Tuning a nanobody against a Bradyrhizobium oxidoreductase

The target is an SDR family NAD(P)-dependent oxidoreductase from Bradyrhizobium.

Target sequence, possibly one domain of the protein: MNDRFKDKVIIVTGAGNGIGAAAARRFHGEGAIVVLNGRREFKLAEVGAELGTDRCMIRSGDVSIAEDVESLVANVVQRFGRIDILVN

Starting nanobody, numbered sequentially along the chain: EVQLVESGGGLVQAGESLRLSCAASGSISSSVYTGWYRQPPGKQREGVAAIFSNGSKFYAESVKGRFAISKANAKNTVYLQMNSLRPEDTAVYYCKVTKDLKEYWGQGTQVTVSS

Predicted starting complex, target first:
Amino acid sequence: MNDRFKDKVIIVTGAGNGIGAAAARRFHGEGAIVVLNGRREFKLAEVGAELGTDRCMIRSGDVSIAEDVESLVANVVQRFGRIDILVN
Amino acid sequence: EVQLVESGGGLVQAGESLRLSCAASGSISSSVYTGWYRQPPGKQREGVAAIFSNGSKFYAESVKGRFAISKANAKNTVYLQMNSLRPEDTAVYYCKVTKDLKEYWGQGTQVTVSS
């Protein structure tokens, strides 16, 4: 098992498809706590199903909207106590 | 291996409610993901609702506020409560379970909503 990102809290925007989903899978496989963010919550849920509930949180939202960003940050900090990396 | 059997489909009028059940042959308490999908006539299958083992629930925008997913682990059953049904909700509804990195699908149950 690769632990390169063990205990790191990583927010991945656009995590429902494409490069975002691939990045989320890679960070999760390397030990990270991965927060899946994007506009379409069901697409995020499908990626989350691949990763599981261990070290994974799903938070839909639109990062162009300040209130959504504030809510995302607040919930992640409330749940995990930190944010280490943001991947756009 | 998990076998899934959907039930509860039928013909209803617009505005009415239905409750779908998805019964699993084995324990689903440890399953990571249970989801409902639907295939409208002539269209591709689309996701409807999902529930994770930690209780988190997710919905397609078109059904949010009208549909509710729930899970009864003691009965190895996942439910989809469908309220305020519309003709466009007409579809074959499938449940899916993800367990041990494998996907399991039911055979589907027909829901028809007449105007």
């Amino acid at each position: 098992m690769n632990d390169r990102f063990k205990d790191k809290v990583i927010i991945v925007t656009g995590a429902g498809n494409g490069i975002g989903a691939a990045a989320a899978r890679r960070f999760h496989g390397e030990g990270a706590i991965v927060v899946l963010n994007g506009r379409r919550e069901f697409k995020l849920a499908e990626v989350g199903a691949e990763l599981g509930t261990d070290r994974c949180m799903i938070r839909s939202g639109d990062v162009s909207i300040a209130e959504d960003v504030e809510s995302l940050v607040a919930n992640v900090v409330q749940r995990f106590g930190r944010i280490d990396i943001l991947v756009n | 291996e998990v076998q899934l059997v959907e039930s509860g489909g039928g013909l209803v009028q617009a505005g009415e409610s239905l409750r779908l059940s998805c019964a699993a042959s084995g324990s689903i308490s440890s399953s990571v993901y249970t989801g409902w999908y639907r295939q409208p006539p002539g269209k591709q299958r689309e996701g409807v609702a999902a529930i994770f083992s930690n209780g988190s629930k997710f919905y397609a925008e078109s059904v949010k506020g009208r549909f509710a997913i729930s899970k009864a682990n003691a009965k190895n059953t996942v439910y989809l409560q469908m309220n305020s049904l519309r003709p466009e909700d007409t579809a074959v509804y499938y449940c899916k379970v993800t367990k041990d990195l494998k996907e399991y699908w039911g055979q589907g149950t027909q829901v028809t909503v007449s105007s």

Every structure and binding effect described here is a computational prediction, not a measurement.

The first mutant carries K57Y and F58G in the binder's CDR2. K57 grazes the target's E41, while F58 rests against E41, A45 and I58. Evaluated for its effect on binding, the pair receives an unfavorable predicted call. The mutant cannot be placed reliably on the target. Glycine removes a broad ring and loosens the backbone, a plausible cause, though K57Y may contribute. The starting sequence remains the working design.

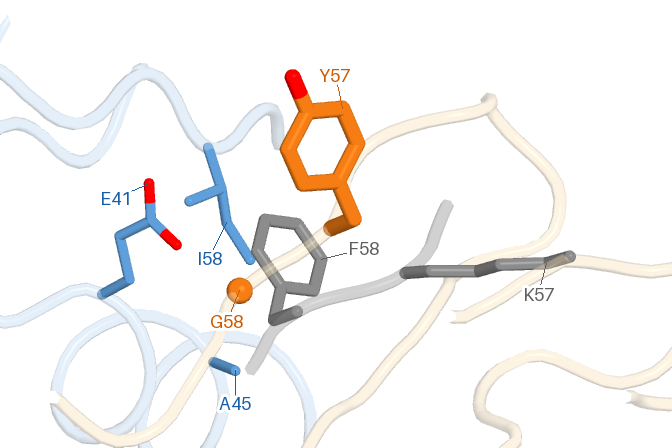
F58G and K57Y near the target's E41, A45 and I58, with old side chains gray, new ones orange and target residues blue. Throughout, dashed lines are the polar contacts of just the one model drawn; the text goes by what most predictions agree on, which may be fewer bonds.

Next come V32Q in CDR1 and N54D in CDR2. V32 lightly brushes the target's A49, G52 and T53, and N54 leans on T53. For binding to the target, the pair is predicted to be beneficial. Q32 keeps the same faint contacts and D54 has no lasting one, so the contacts do not explain the gain, and neither change can be credited alone. Both enter the working design.

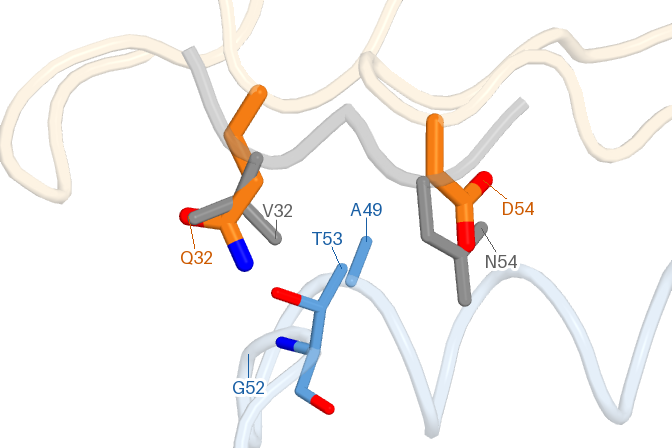
V32Q and N54D with the target's A49, G52 and T53.

Another mutant combines Q32E with F58Y. Q32 lies at the fringe of the target's A49, G52 and T53, and F58 covers E41, A45 and I58. Modelled engagement of the target wanes. Y58 preserves the ring's contacts, while E32 slips away from A49. A new negative charge may be unwelcome on a helix bearing the target's E46 and E50, but this mutant cannot separate the changes. Neither is kept.

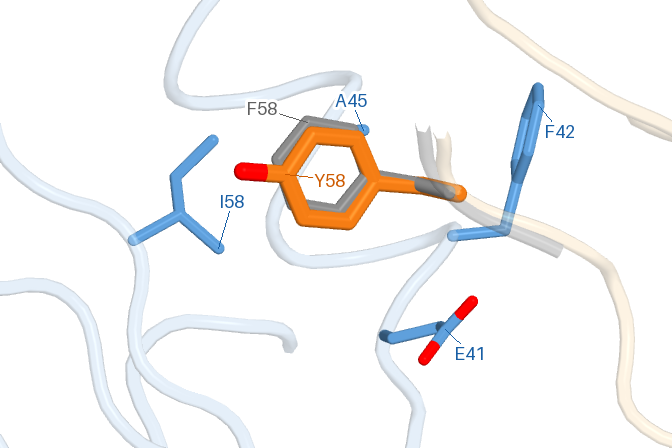
F58Y with the target's E41, F42, A45 and I58.

F52L changes a CDR2 ring that spans the target's A45, G48, A49 and I58. Should the binder carry it, its predicted affinity will fall. Leucine retains A45 and A49 and reaches T53, but gives up G48 and I58. Elsewhere, the binder's Y33 meets the target's E46, and its S53 and D54 engage T53. These additions apparently fail to repay the lost coverage in this setting, and the working design stands.

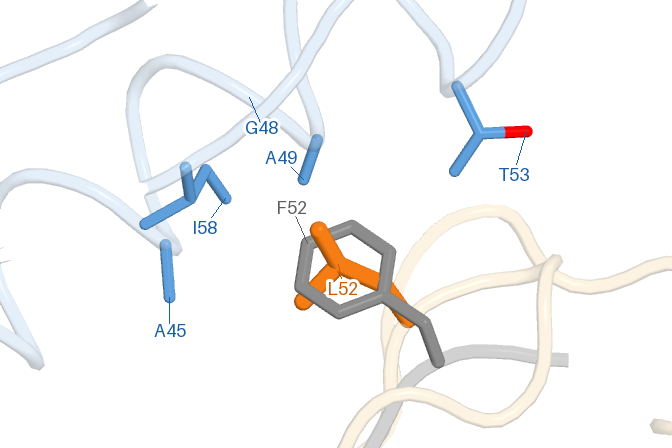
F52L with the target's A45, G48, A49, T53 and I58.

F52L now returns alongside Y33L, which replaces a CDR1 tyrosine resting on the target's A49. Here the predicted call is that binding is enhanced. L33 holds on to A49, and L52 again meets A45, A49 and T53. The binder's S53 hydrogen-bonds to the target's T53, with D54 nestling against it too. Since F52L alone is unfavorable, Y33L makes the difference in this background, although it is untested alone. Perhaps two leucines fit around the small alanines better than a leucine beside a bulky tyrosine. Both are carried forward.

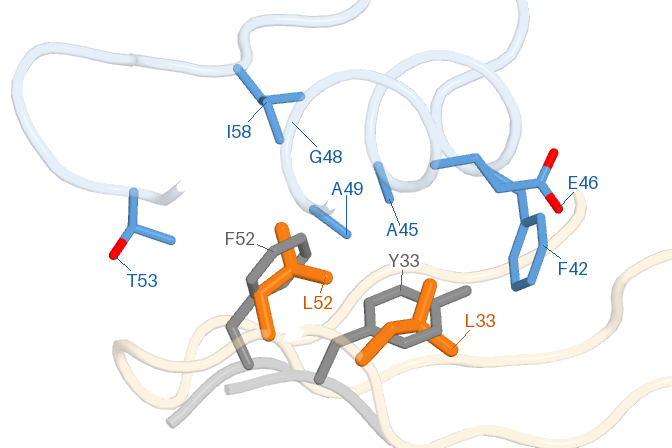
F52L and Y33L with the target's F42, A45, E46, G48, A49, T53 and I58.

S53Q replaces the CDR2 serine that hydrogen-bonds to the target's T53. In the computational screen, it is predicted to leave binding about the same. Glutamine only skims T53, which suggests that the bond is worth little, as is common when water can satisfy the same groups. The working design keeps serine.

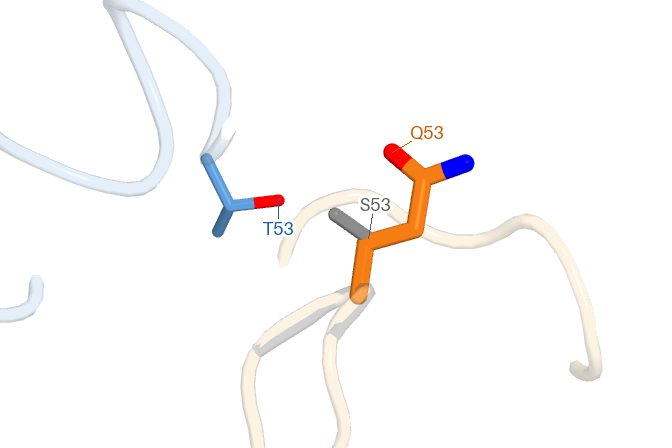
S53Q with the target's T53.

T34A alters a CDR1 residue with no persistent contact with the target. Evaluated for its effect on binding, it draws a neutral predicted call. Alanine also stays clear of the target, so trimming this side chain probably leaves the interface undisturbed. The change is not adopted.

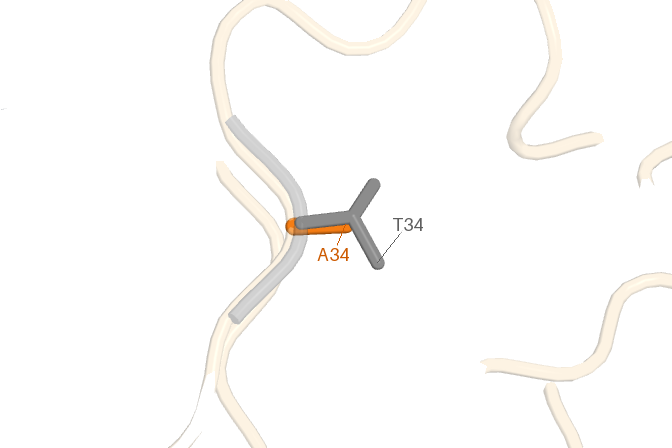
T34A, with no target residue close enough to be drawn.

A50L and S53Y both enlarge CDR2 side chains. A50 sits against the target's F42, and S53 bonds to T53. For binding, the pair is predicted to be very harmful. L50 and Y53 still touch those partners, but the binder's Y37 loses its packing against F42, L52 leaves T53, and Y59 loses its backbone hydrogen bond to the target's E41. Added bulk at either position may wedge the surfaces apart. Both changes are dropped.

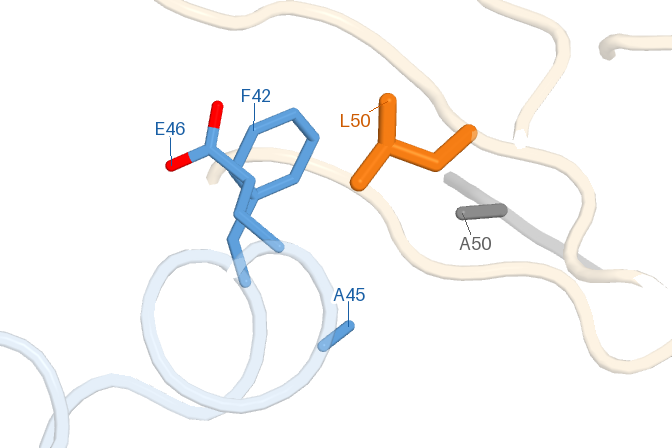
A50L with the target's F42, A45 and E46.

D54F replaces the aspartate that now lies against the target's T53. Modelled engagement of the target wanes sharply. Phenylalanine makes only glancing contact with T53, and the binder's L52 comes off the target's A49. A large hydrophobic ring may suit this loop position less well than a short polar group, which can help shape a turn. D54 stays.

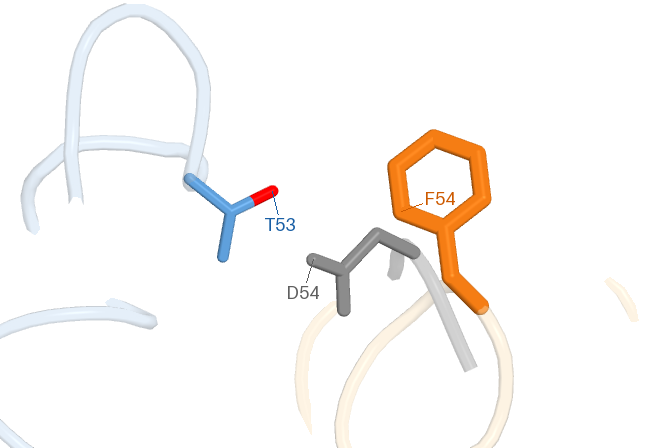
D54F with the target's T53.

The next mutant pairs D54Q with Y59H. D54 contacts the target's T53, and the backbone of Y59, also in CDR2, hydrogen-bonds to E41. Should the binder carry both, its predicted affinity will fall steeply. Q54 merely brushes T53, H59 has only a faint contact with the target's F42, and the binder's L52 loses A49. The binder's E61 also moves away from the like-charged E41, but any relief is evidently too small. Losing a backbone bond through side-chain changes suggests a shifted pose, for which either change could be responsible. Neither is retained.

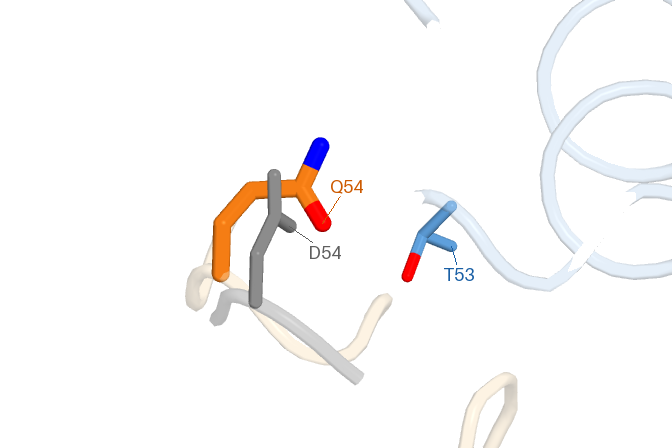
D54Q with the target's T53.

S53P and F58Q follow, replacing the serine bonded to the target's T53 and the ring over E41, A45 and I58. The predicted call is greatly reduced binding. No trustworthy complex emerges. Proline may distort CDR2, and glutamine is a poor substitute for a flat hydrophobic surface. The result echoes the earlier mutant lacking a ring at position 58, though both include a second change. The working design is unaltered.

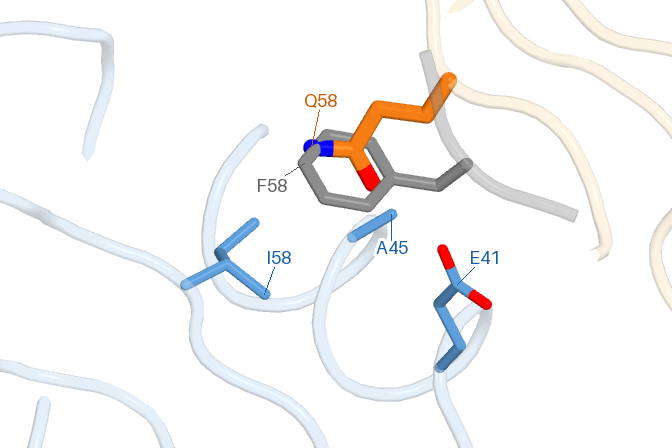
F58Q with the target's E41, A45 and I58.

T98Y changes a CDR3 threonine that makes no sustained contact with the target. In the computational screen, it is predicted to strengthen binding. Tyrosine reaches the target's A49, while the binder's L52 lets go of T53. The likely benefit is extra buried surface, since an alanine leaves room for a ring to lie close to the helix. T98Y joins the working design.

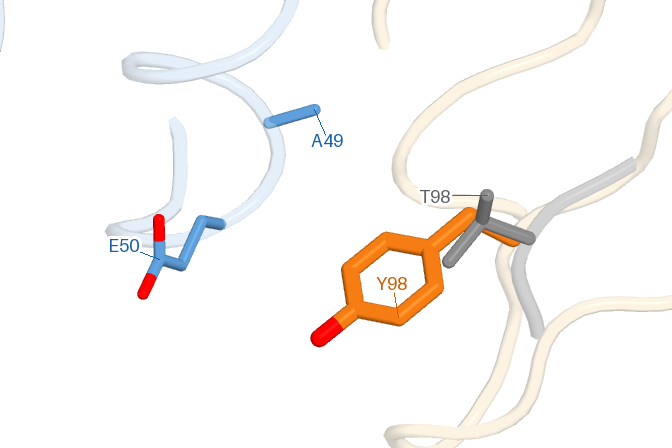
T98Y with the target's A49 and E50.

S53Q and D54F are now tried together, at the two binder positions touching the target's T53. Evaluated for its effect on binding, the combination gets an unfavorable predicted call. Q53 skims T53 without the hydrogen bond, and F54 settles against it. The earlier single mutants point to D54F as the likelier cause, and suggest that contact with T53 is not enough to make a ring useful here. Both are set aside.

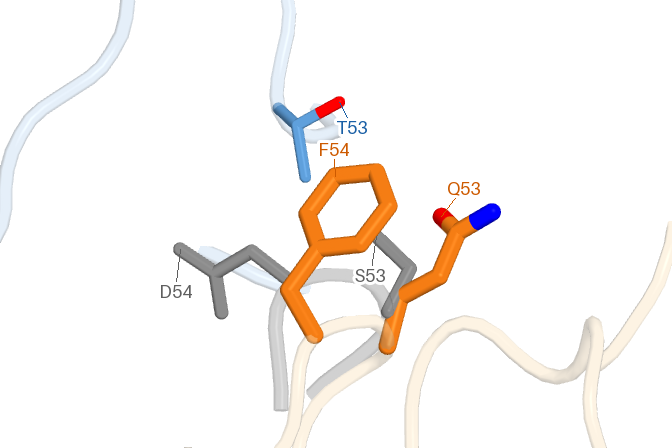
D54F and S53Q with the target's T53.

S53A removes the hydroxyl from the serine bonded to the target's T53. For binding, it is predicted to be largely inconsequential. Alanine keeps only a slight contact with T53. A shorter and a longer replacement have now each given up the bond at little cost, reinforcing the inference that it is dispensable. Serine remains.

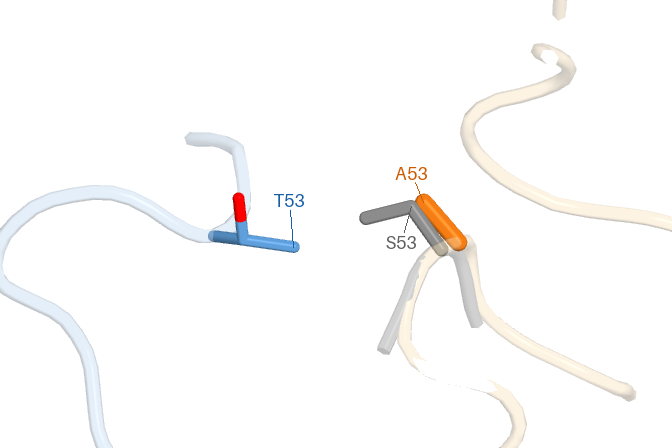
S53A with the target's T53.

F58Y is tested alone, adding a hydroxyl to the ring that covers the target's E41, A45 and I58. Modelled engagement of the target persists essentially unchanged. Tyrosine makes the same contacts, so the ring appears to be what counts. This casts suspicion on Q32E in the earlier pair, although the background has changed since. The working design keeps F58.

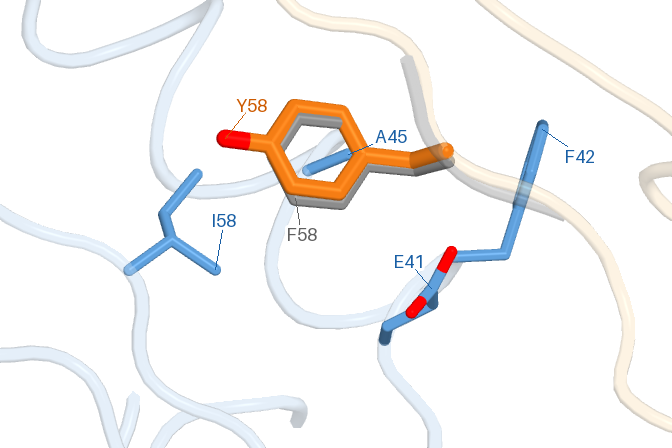
F58Y with the target's E41, F42, A45 and I58.

L33R comes with Y59S. L33 now rests against the target's E46 and A49, and Y59 supplies the backbone bond to E41. Should the binder carry these changes, its predicted affinity will fall a long way. The mutant has no dependable position on the target. Arginine might seem a natural partner for E46, but it may be too long and polar for the space leucine fills, and serine may support the backbone at position 59 less well. The causes cannot be separated, and neither change is kept.

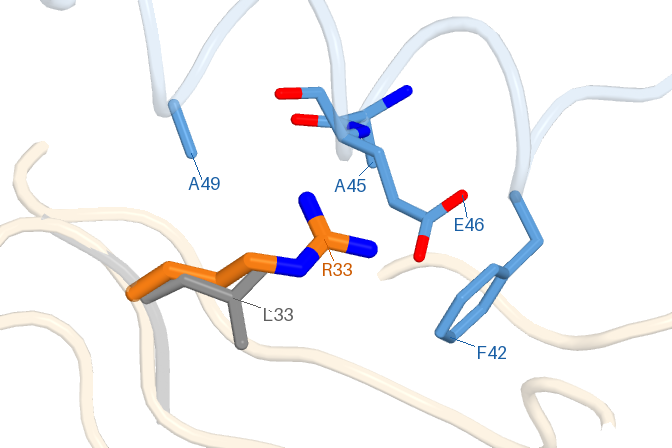
L33R, laid onto the earlier design's pose, with the target's F42, A45, E46 and A49.

The best design overall carries V32Q, Y33L, F52L, N54D and T98Y. It is predicted to bind far better than the starting nanobody, with moderate confidence in the modelled interface.

Final sequence: EVQLVESGGGLVQAGESLRLSCAASGSISSSQLTGWYRQPPGKQREGVAAILSDGSKFYAESVKGRFAISKANAKNTVYLQMNSLRPEDTAVYYCKVYKDLKEYWGQGTQVTVSS

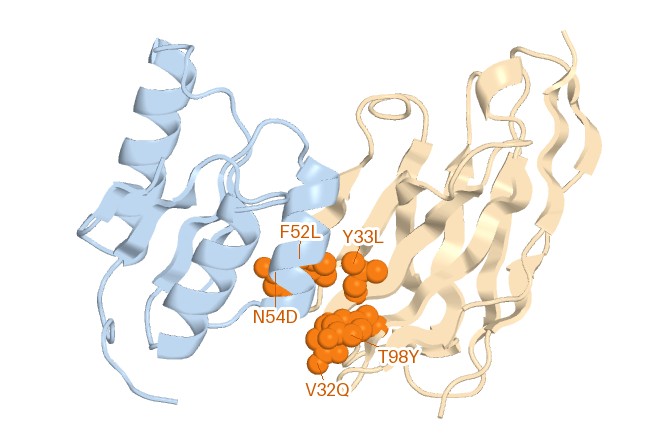
The whole final complex, with the target pale blue, the binder pale orange and side chains that differ from the start as orange spheres.

The predictions favor a binder that closely covers the target's helix from E41 to A49. Around A49, they favor the binder's L33 and L52 as a pair, joined by a tyrosine at 98, with Q32 alongside. At position 58 they favor an aromatic ring, phenylalanine or tyrosine, over the target's E41, A45 and I58. The best design also keeps a small A50 against the target's F42, a framework Y37 that touches F42 and hydrogen-bonds to E46, and both the Y59 backbone bond and a K64 salt bridge to E41. Of these, Y37 and K64 are never varied. Beside the target's T53, the short, polar D54 is preferred, while position 53 accepts serine, alanine or glutamine.

The clearest things to avoid are phenylalanine at 54 and leucine at 52 while 33 is still tyrosine. The predictions also disfavor mutants that remove the ring at 58, replace Y59, introduce E32, R33 or Q54, enlarge A50, or put proline or tyrosine at 53, though each of these warnings rests on changes made in pairs.